Q: The target is a bacterial tRNA pseudouridine(55) synthase: MVLNIYKPLGWTPLQALDALRKVRPELQDAKMTYAGRLDPMAEGVLVVLVGEAVHTKEEYTKLDKTYEADIMFGIGTDTHDLLGMPTIRAAQKITNEQLEEAIKNMHGEKEYAFPIYSSKPVEGKPLFQWARENRMHEIKTPTRLMCVQSMRVIERRSVTGLALQDVIKKNIGNVAGDFRQEAIVAQWNALLGEKEKEIFDVVRVTVQCGSGTYIRTLAHTIGRQLGADAILARLVRTSVGPYAIGDSLRFDNKKQVEDANDSK

The starting nanobody, numbered sequentially rather than by an antibody scheme, is: QVQLVESGGGLVQPGGSLRLSCAASGFTFEMYSMNWYRQVPGQGLEWVTSIDEYGGTYYADSVKGRFTVSRDNPKSTVSLQMNSLKPEDTGVYYCMAFNPYLGDEDHWGQGTQVTVSS

The two are predicted to dock like this:
Amino acid sequence: MVLNIYKPLGWTPLQALDALRKVRPELQDAKMTYAGRLDPMAEGVLVVLVGEAVHTKEEYTKLDKTYEADIMFGIGTDTHDLLGMPTIRAAQKITNEQLEEAIKNMHGEKEYAFPIYSSKPVEGKPLFQWARENRMHEIKTPTRLMCVQSMRVIERRSVTGLALQDVIKKNIGNVAGDFRQEAIVAQWNALLGEKEKEIFDVVRVTVQCGSGTYIRTLAHTIGRQLGADAILARLVRTSVGPYAIGDSLRFDNKKQVEDANDSK
Amino acid sequence: QVQLVESGGGLVQPGGSLRLSCAASGFTFEMYSMNWYRQVPGQGLEWVTSIDEYGGTYYADSVKGRFTVSRDNPKSTVSLQMNSLKPEDTGVYYCMAFNPYLGDEDHWGQGTQVTVSS
């Protein structure tokens, strides 16, 4: 059996499986796994494999995906999303023409650097070990291929530092598990507390891409092409192969949070 | 309390096989990369293999083709199938969990002994 469920923002995939078991009592004792993880700050389609289908996980993980993503300019984080330690760079003005050119340049199969905390080995040890030792300058950062089939701007807006503080508190506050949320929120508040009236540019895009495409990396790369810091402020997976978000099994958000906490 | 508990070590003849397991608790397992390191007698700690938070696998050149790492996120376990074992594979094998989001948090098991001797 293959199920299409909606993973809420802030949940782990396993918490979504636990909620599914409670809504579908016939699945309480079934073997279940998910194909293709979602980050804590991501939401949307999660493909769930039940019973004998758990053995087909690799096949479903390799399916193409579609996303709706918000890219925020003027702030960087070490994770390239909101759930990381922020640094603020000087604000820059990005024209619509510059943005469309950067989006156009993202299309196709291209090489991207691995994130510095990746497990990709270099000279006999993982890249994250080089980063932890402050020895990244002794190596060449490895790359991988990612494929963007299409990317299109659907909305562009401005947000104030004050409005952003509210988004940060809400979205990080919903994250389950230990990701040092208190320290992250404190740093965001410290940086934005002096910038309440400052304007940050936010661009919403749709992305169609192959498996193994890290939308956080695409957001960071677009920023670099524009001479700016950029991070992923919102991510919704809208499809995995034939499984669309409109067909996803949804849970009551209040009940889902209570069920996730009880599943401990 | 974060815990990583390795098992499956032992004595085996050259060419033999062992399967190590690491049971994890007390953290959000599915979000961490899982790693195997070994302490070889007379040498330092050596990276052996990783399985990242996306399920991608990576191997040291010395074990590639002989070792297979896997993870079971619902059960919070990582496994290491070791085939065609050599005397130079002898050592204490440690399970390690690394948080790629923060870059500064890791957890270590207490290790399991693997001895390859004729």

Where does it sit?

A: Across target loops bearing T12, R37, S119 and F179, and helices bearing L14, F128 and R132. All structures and binding effects here are computed predictions, not measurements.

Q: Binder S33 hydrogen-bonds to target S119, N35 touches F128, Y54 contacts R37, Y214 and R216, and E105 lies near D178. Does S33T+N35E+Y54F+E105D tighten or loosen the grip?

A: It greatly loosens the predicted grip, leaving no reliable pose. Losing the binder's Y54 hydroxyl may matter, but no single change can be blamed.

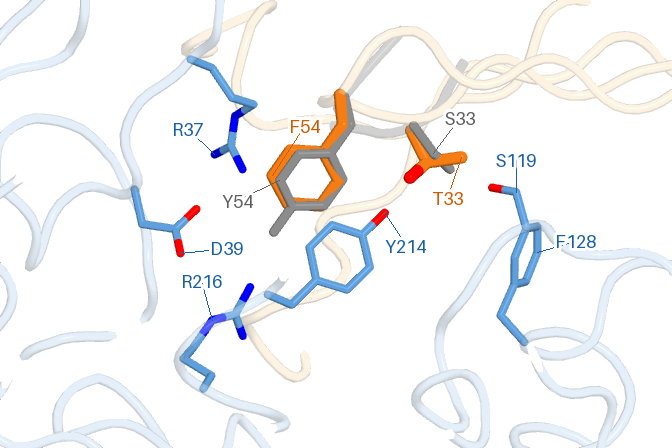
Y54F and S33T overlaid on the earlier pose, with old side chains gray, new ones orange, and target residues including S119 and R216 blue. The close-ups each come from a single predicted structure, whose polar contacts are dashed; a bond that most other predictions lack is treated as absent in the text.

Q: Binder M31 rests against target T12, P13, P40 and F179, while G103 grazes Y117 and R132. Does M31L+G103E strengthen or weaken the complex?

A: It weakens the modelled complex sharply. Leucine loses target P13 and P40, and glutamate reaches Y117 but approaches acidic D78. Poorer packing and repulsion may both contribute.

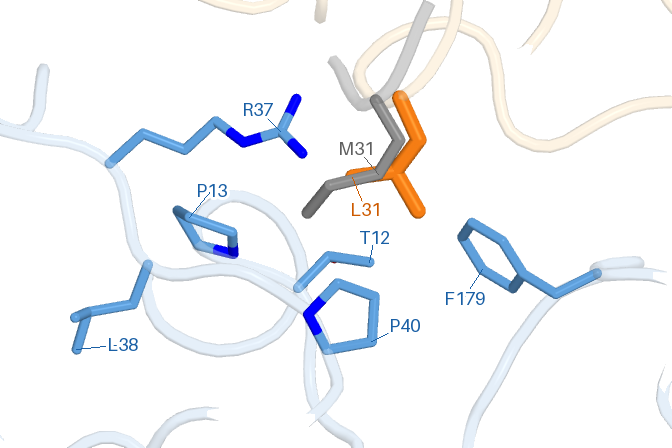
M31L beside target T12, P13, P40 and F179.

Q: Binder E30 contacts target T12 and L14, and L102 touches F179 and R180. True or false: E30D+L102N makes a weaker binder.

A: False, it is predicted to be stronger and becomes the current lead. Aspartate keeps the hydrogen bond to target L14's backbone and adds one to Y34, while asparagine retains R180. The shorter acid may fit this spot better.

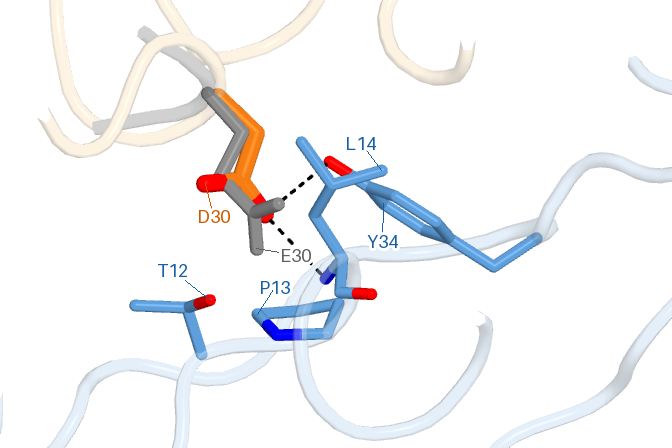
E30D beside target L14 and Y34.

Q: Binder N35 and F98 touch target F128, Y101 nestles among D39, L83, F179 and R216, and N102 meets R180. Is binding impaired by N35D+F98V+Y101L+N102D?

A: Yes, severely in the prediction, with no dependable pose. Removing two aromatic rings plausibly hollows out the interface.

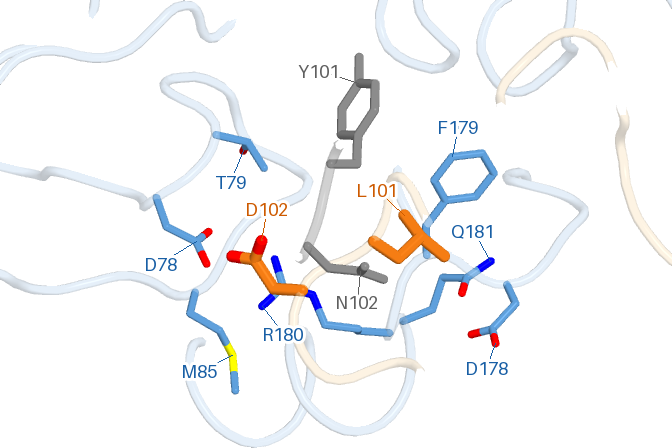
Y101L and N102D overlaid on the earlier pose, near target T79, F179 and R180.

Q: Binder G55 and E105 have no steady partners in the current lead. Would G55D+E105K disrupt binding?

A: No, predicted binding improves, and both changes carry forward. Aspartate forms a salt bridge with target K57, while lysine just brushes D178. Better charge matching is the likely reason.

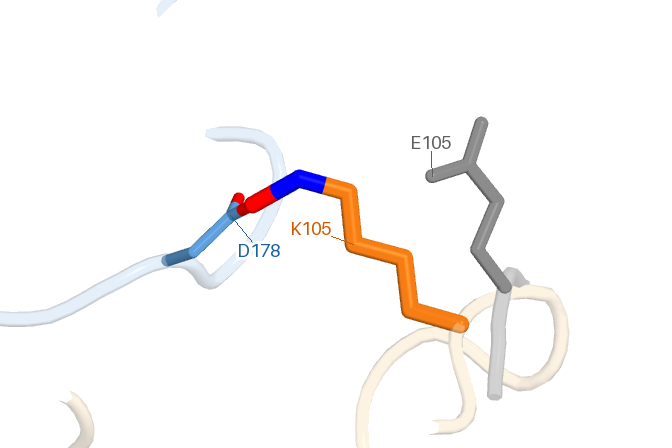
E105K beside target D178.

Q: Binder D30 hydrogen-bonds to target L14 and Y34, and D52 skims S119. Does D30M+D52T weaken or strengthen the grip?

A: It weakens the computed grip greatly. Methionine lies against target P13, L14 and Y34 without either hydrogen bond, which is probably costly. Threonine still only skims S119.

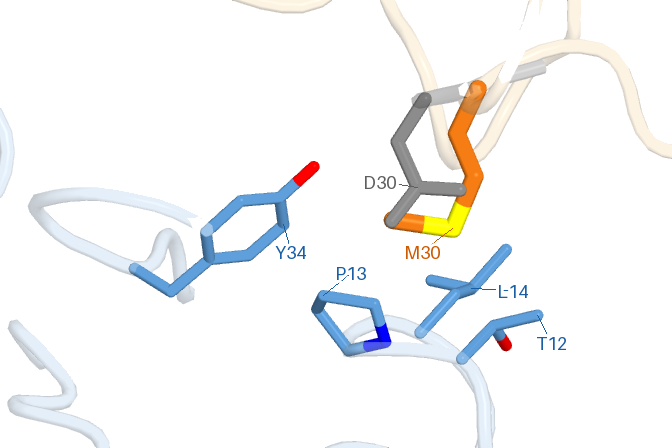
D30M beside target P13, L14 and Y34.

Q: Binder T28 touches target T12, D30 holds L14 and Y34, N99 bonds to D178's backbone, and K105 grazes D178. Does T28D+D30E+N99D+K105Y strengthen or weaken the complex?

A: It weakens the predicted complex. Tyrosine gains a hydrogen bond to target D178, but binder positions 30 and 99 lose theirs, and D28 hardly reaches target T12. The losses apparently outweigh the gain.

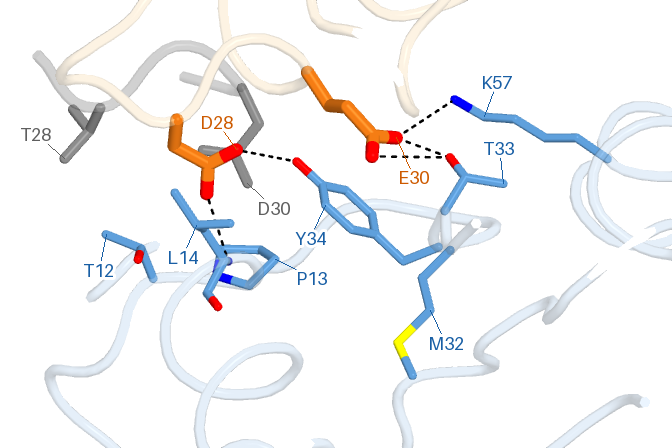
D30E and T28D beside target T12, L14 and Y34.

Q: Binder M31 and Y54 both meet target R37, N99 bonds to D178, and G103 brushes Y117 and R132. True or false: M31W+Y54M+N99V+G103L weakens binding.

A: True, as modelled. Tryptophan spreads over target R37 through P40, valine meets F179, and leucine meets I116, Y117 and R132. Yet binder positions 33, 54 and 99 lose hydrogen bonds and F98 loses packing, suggesting that added bulk displaces useful contacts.

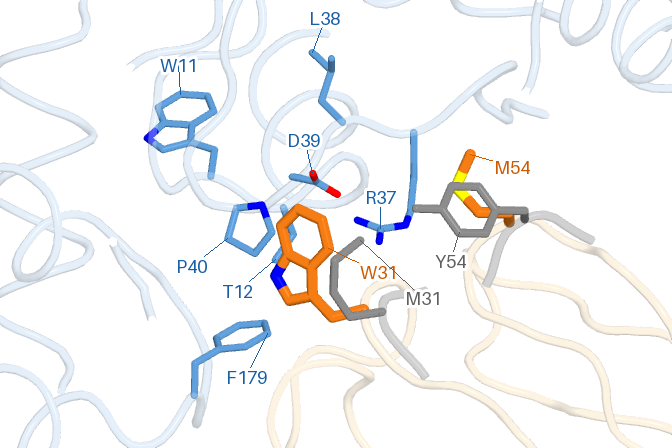
M31W and Y54M beside target R37, D39 and P40.

Q: Binder D30 holds target L14 and Y34, M31 touches P13 and P40, Y58 lines S119 through P121, and Y101 bonds to D81 and R180. Is binding impaired by D30F+M31Y+Y58R+Y101H?

A: Yes, predicted binding drops steeply. Arginine and the new tyrosine keep most existing partners, but phenylalanine loses both hydrogen bonds and histidine retains only target F179. Underfilling the pocket around binder position 101 probably hurts.

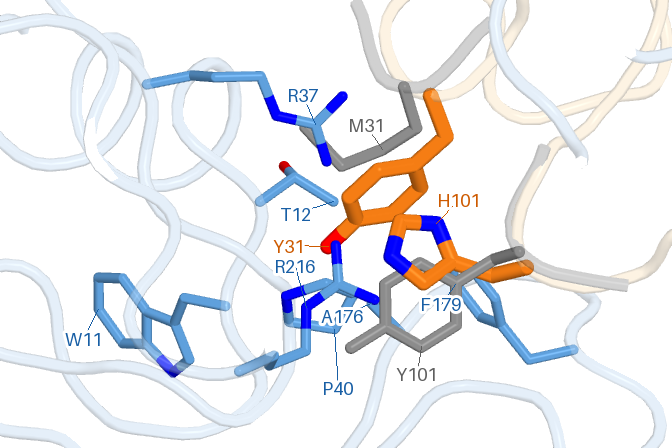
Y101H and M31Y beside target P40, F179 and R216.

Q: Binder T28 touches target T12, and D106 forms a salt bridge with R132. Would T28E+D106R disrupt binding?

A: No, modelled binding looks about the same, so the current lead stays. Glutamate adds contacts with target G177 and F179, perhaps offsetting arginine's placement against the similarly charged R132.

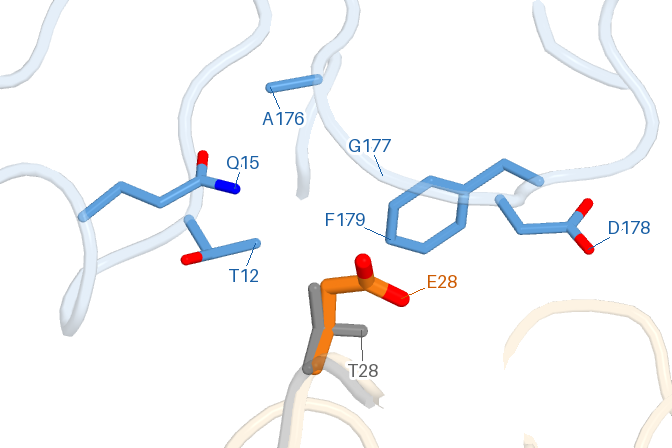
T28E beside target T12, G177 and F179.

Q: Binder S33 bonds to target S119, F98 touches Y117, F128 and R132, Y101 bonds to D81, and D106 pairs with R132. Does S33Y+F98W+Y101F+D106E tighten or loosen the grip?

A: The predicted grip is far looser, with no trustworthy pose. Crowding by larger rings or loss of the binder's Y101 hydroxyl could be responsible, but there are no contacts to settle it.

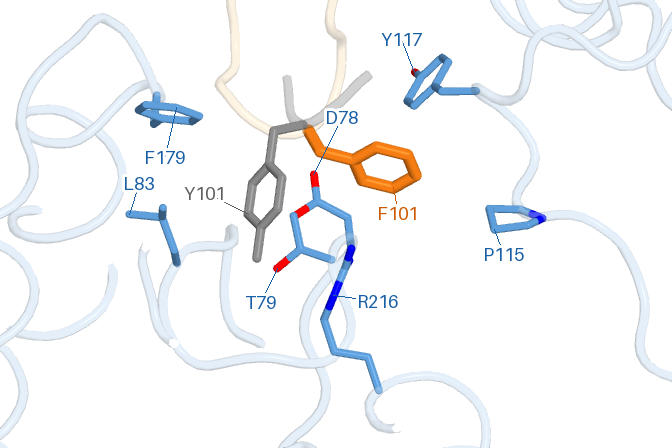
Y101F overlaid on the earlier pose, near target T79, L83 and R216.

Q: Binder D30 bonds to target L14 and Y34, S33 and Y58 meet S119, and P100 grazes Y117. Does D30E+S33A+Y58L+P100N strengthen or weaken the complex?

A: It greatly weakens the computed complex. Glutamate keeps both hydrogen bonds, alanine loses the one to target S119, asparagine gains bonds there, and leucine shifts toward P126. Binder N73 and N99 also lose bonds, though these trades do not clearly explain so large a drop.

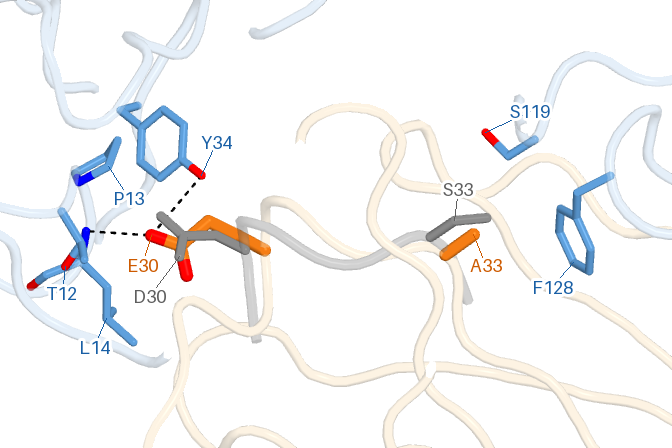
D30E and S33A beside target L14, Y34 and S119.

Q: Binder T28 touches target T12, M31 lies against R37 and P40, G103 skims Y117, and D106 pairs with R132. True or false: T28D+M31E+G103P+D106S makes a weaker binder.

A: False, this variant is predicted to be stronger and becomes the current lead. Aspartate hydrogen-bonds to target Q15, and glutamate forms a salt bridge with R37. Proline rests against target Y117 and R180, while its backbone and the serine both bond to R132. New polar pairs and a stiffer loop may share the credit.

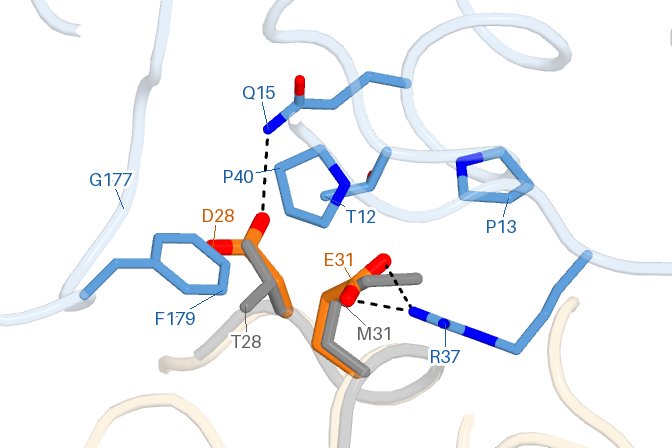
M31E and T28D beside target T12, Q15 and R37.

Q: Binder D28 bonds to target Q15, and D30 to L14 and Y34. Is binding impaired by D28S+D30H?

A: Yes, predicted binding falls. Serine only grazes target G177, and histidine leans on T12, P13 and L14. The lost hydrogen bonds are the likely cause.

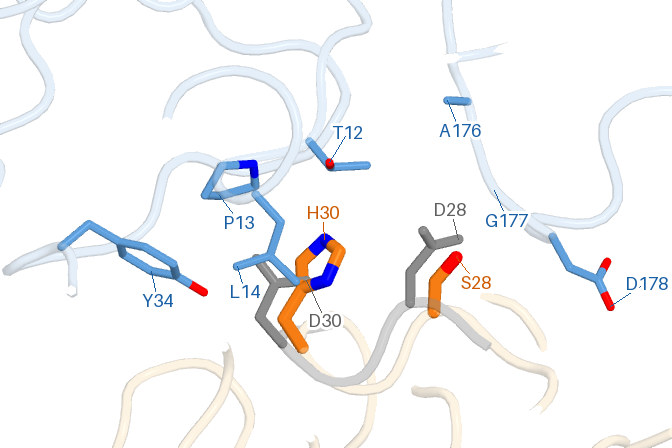
D30H and D28S beside target L14, Y34 and G177.

Q: Which design comes out best?

A: The one carrying T28D+E30D+M31E+G55D+L102N+G103P+E105K+D106S, predicted to bind far better than the start: QVQLVESGGGLVQPGGSLRLSCAASGFDFDEYSMNWYRQVPGQGLEWVTSIDEYDGTYYADSVKGRFTVSRDNPKSTVSLQMNSLKPEDTGVYYCMAFNPYNPDKSHWGQGTQVTVSS

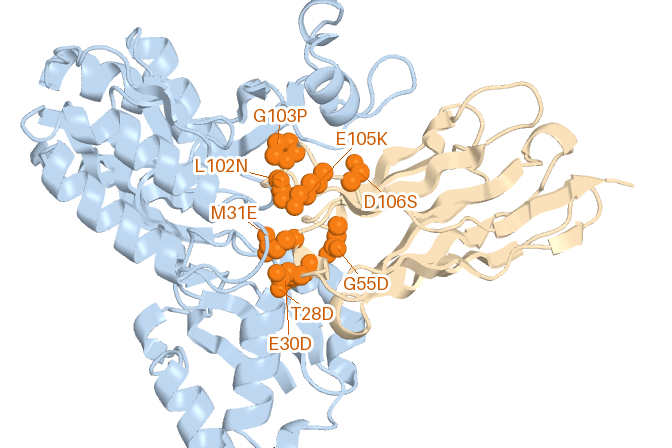
The final complex, with the target pale blue, the binder pale orange and side chains that differ from the start as orange spheres.

Q: What does this target want from a binder?

A: The predictions favor an acidic CDR1: D28 for target Q15, D30 for L14's backbone and Y34, and E31 for R37. They also favor opposite charges, with binder D55 facing target K57 and binder K105 facing target D178.

The binder's aromatic Y54, Y58, F98 and Y101 supply much of the packing, and Y54 and Y101 add hydrogen bonds. Small, polar S33 suits target S119. Binder P103 and S106 engage target R132 without a salt bridge.

The predictions argue against hydrophobic or bulky replacements at binder positions 30 and 31, and against replacing S33 or those aromatics. Every variant combines changes, so each single-position preference remains an inference.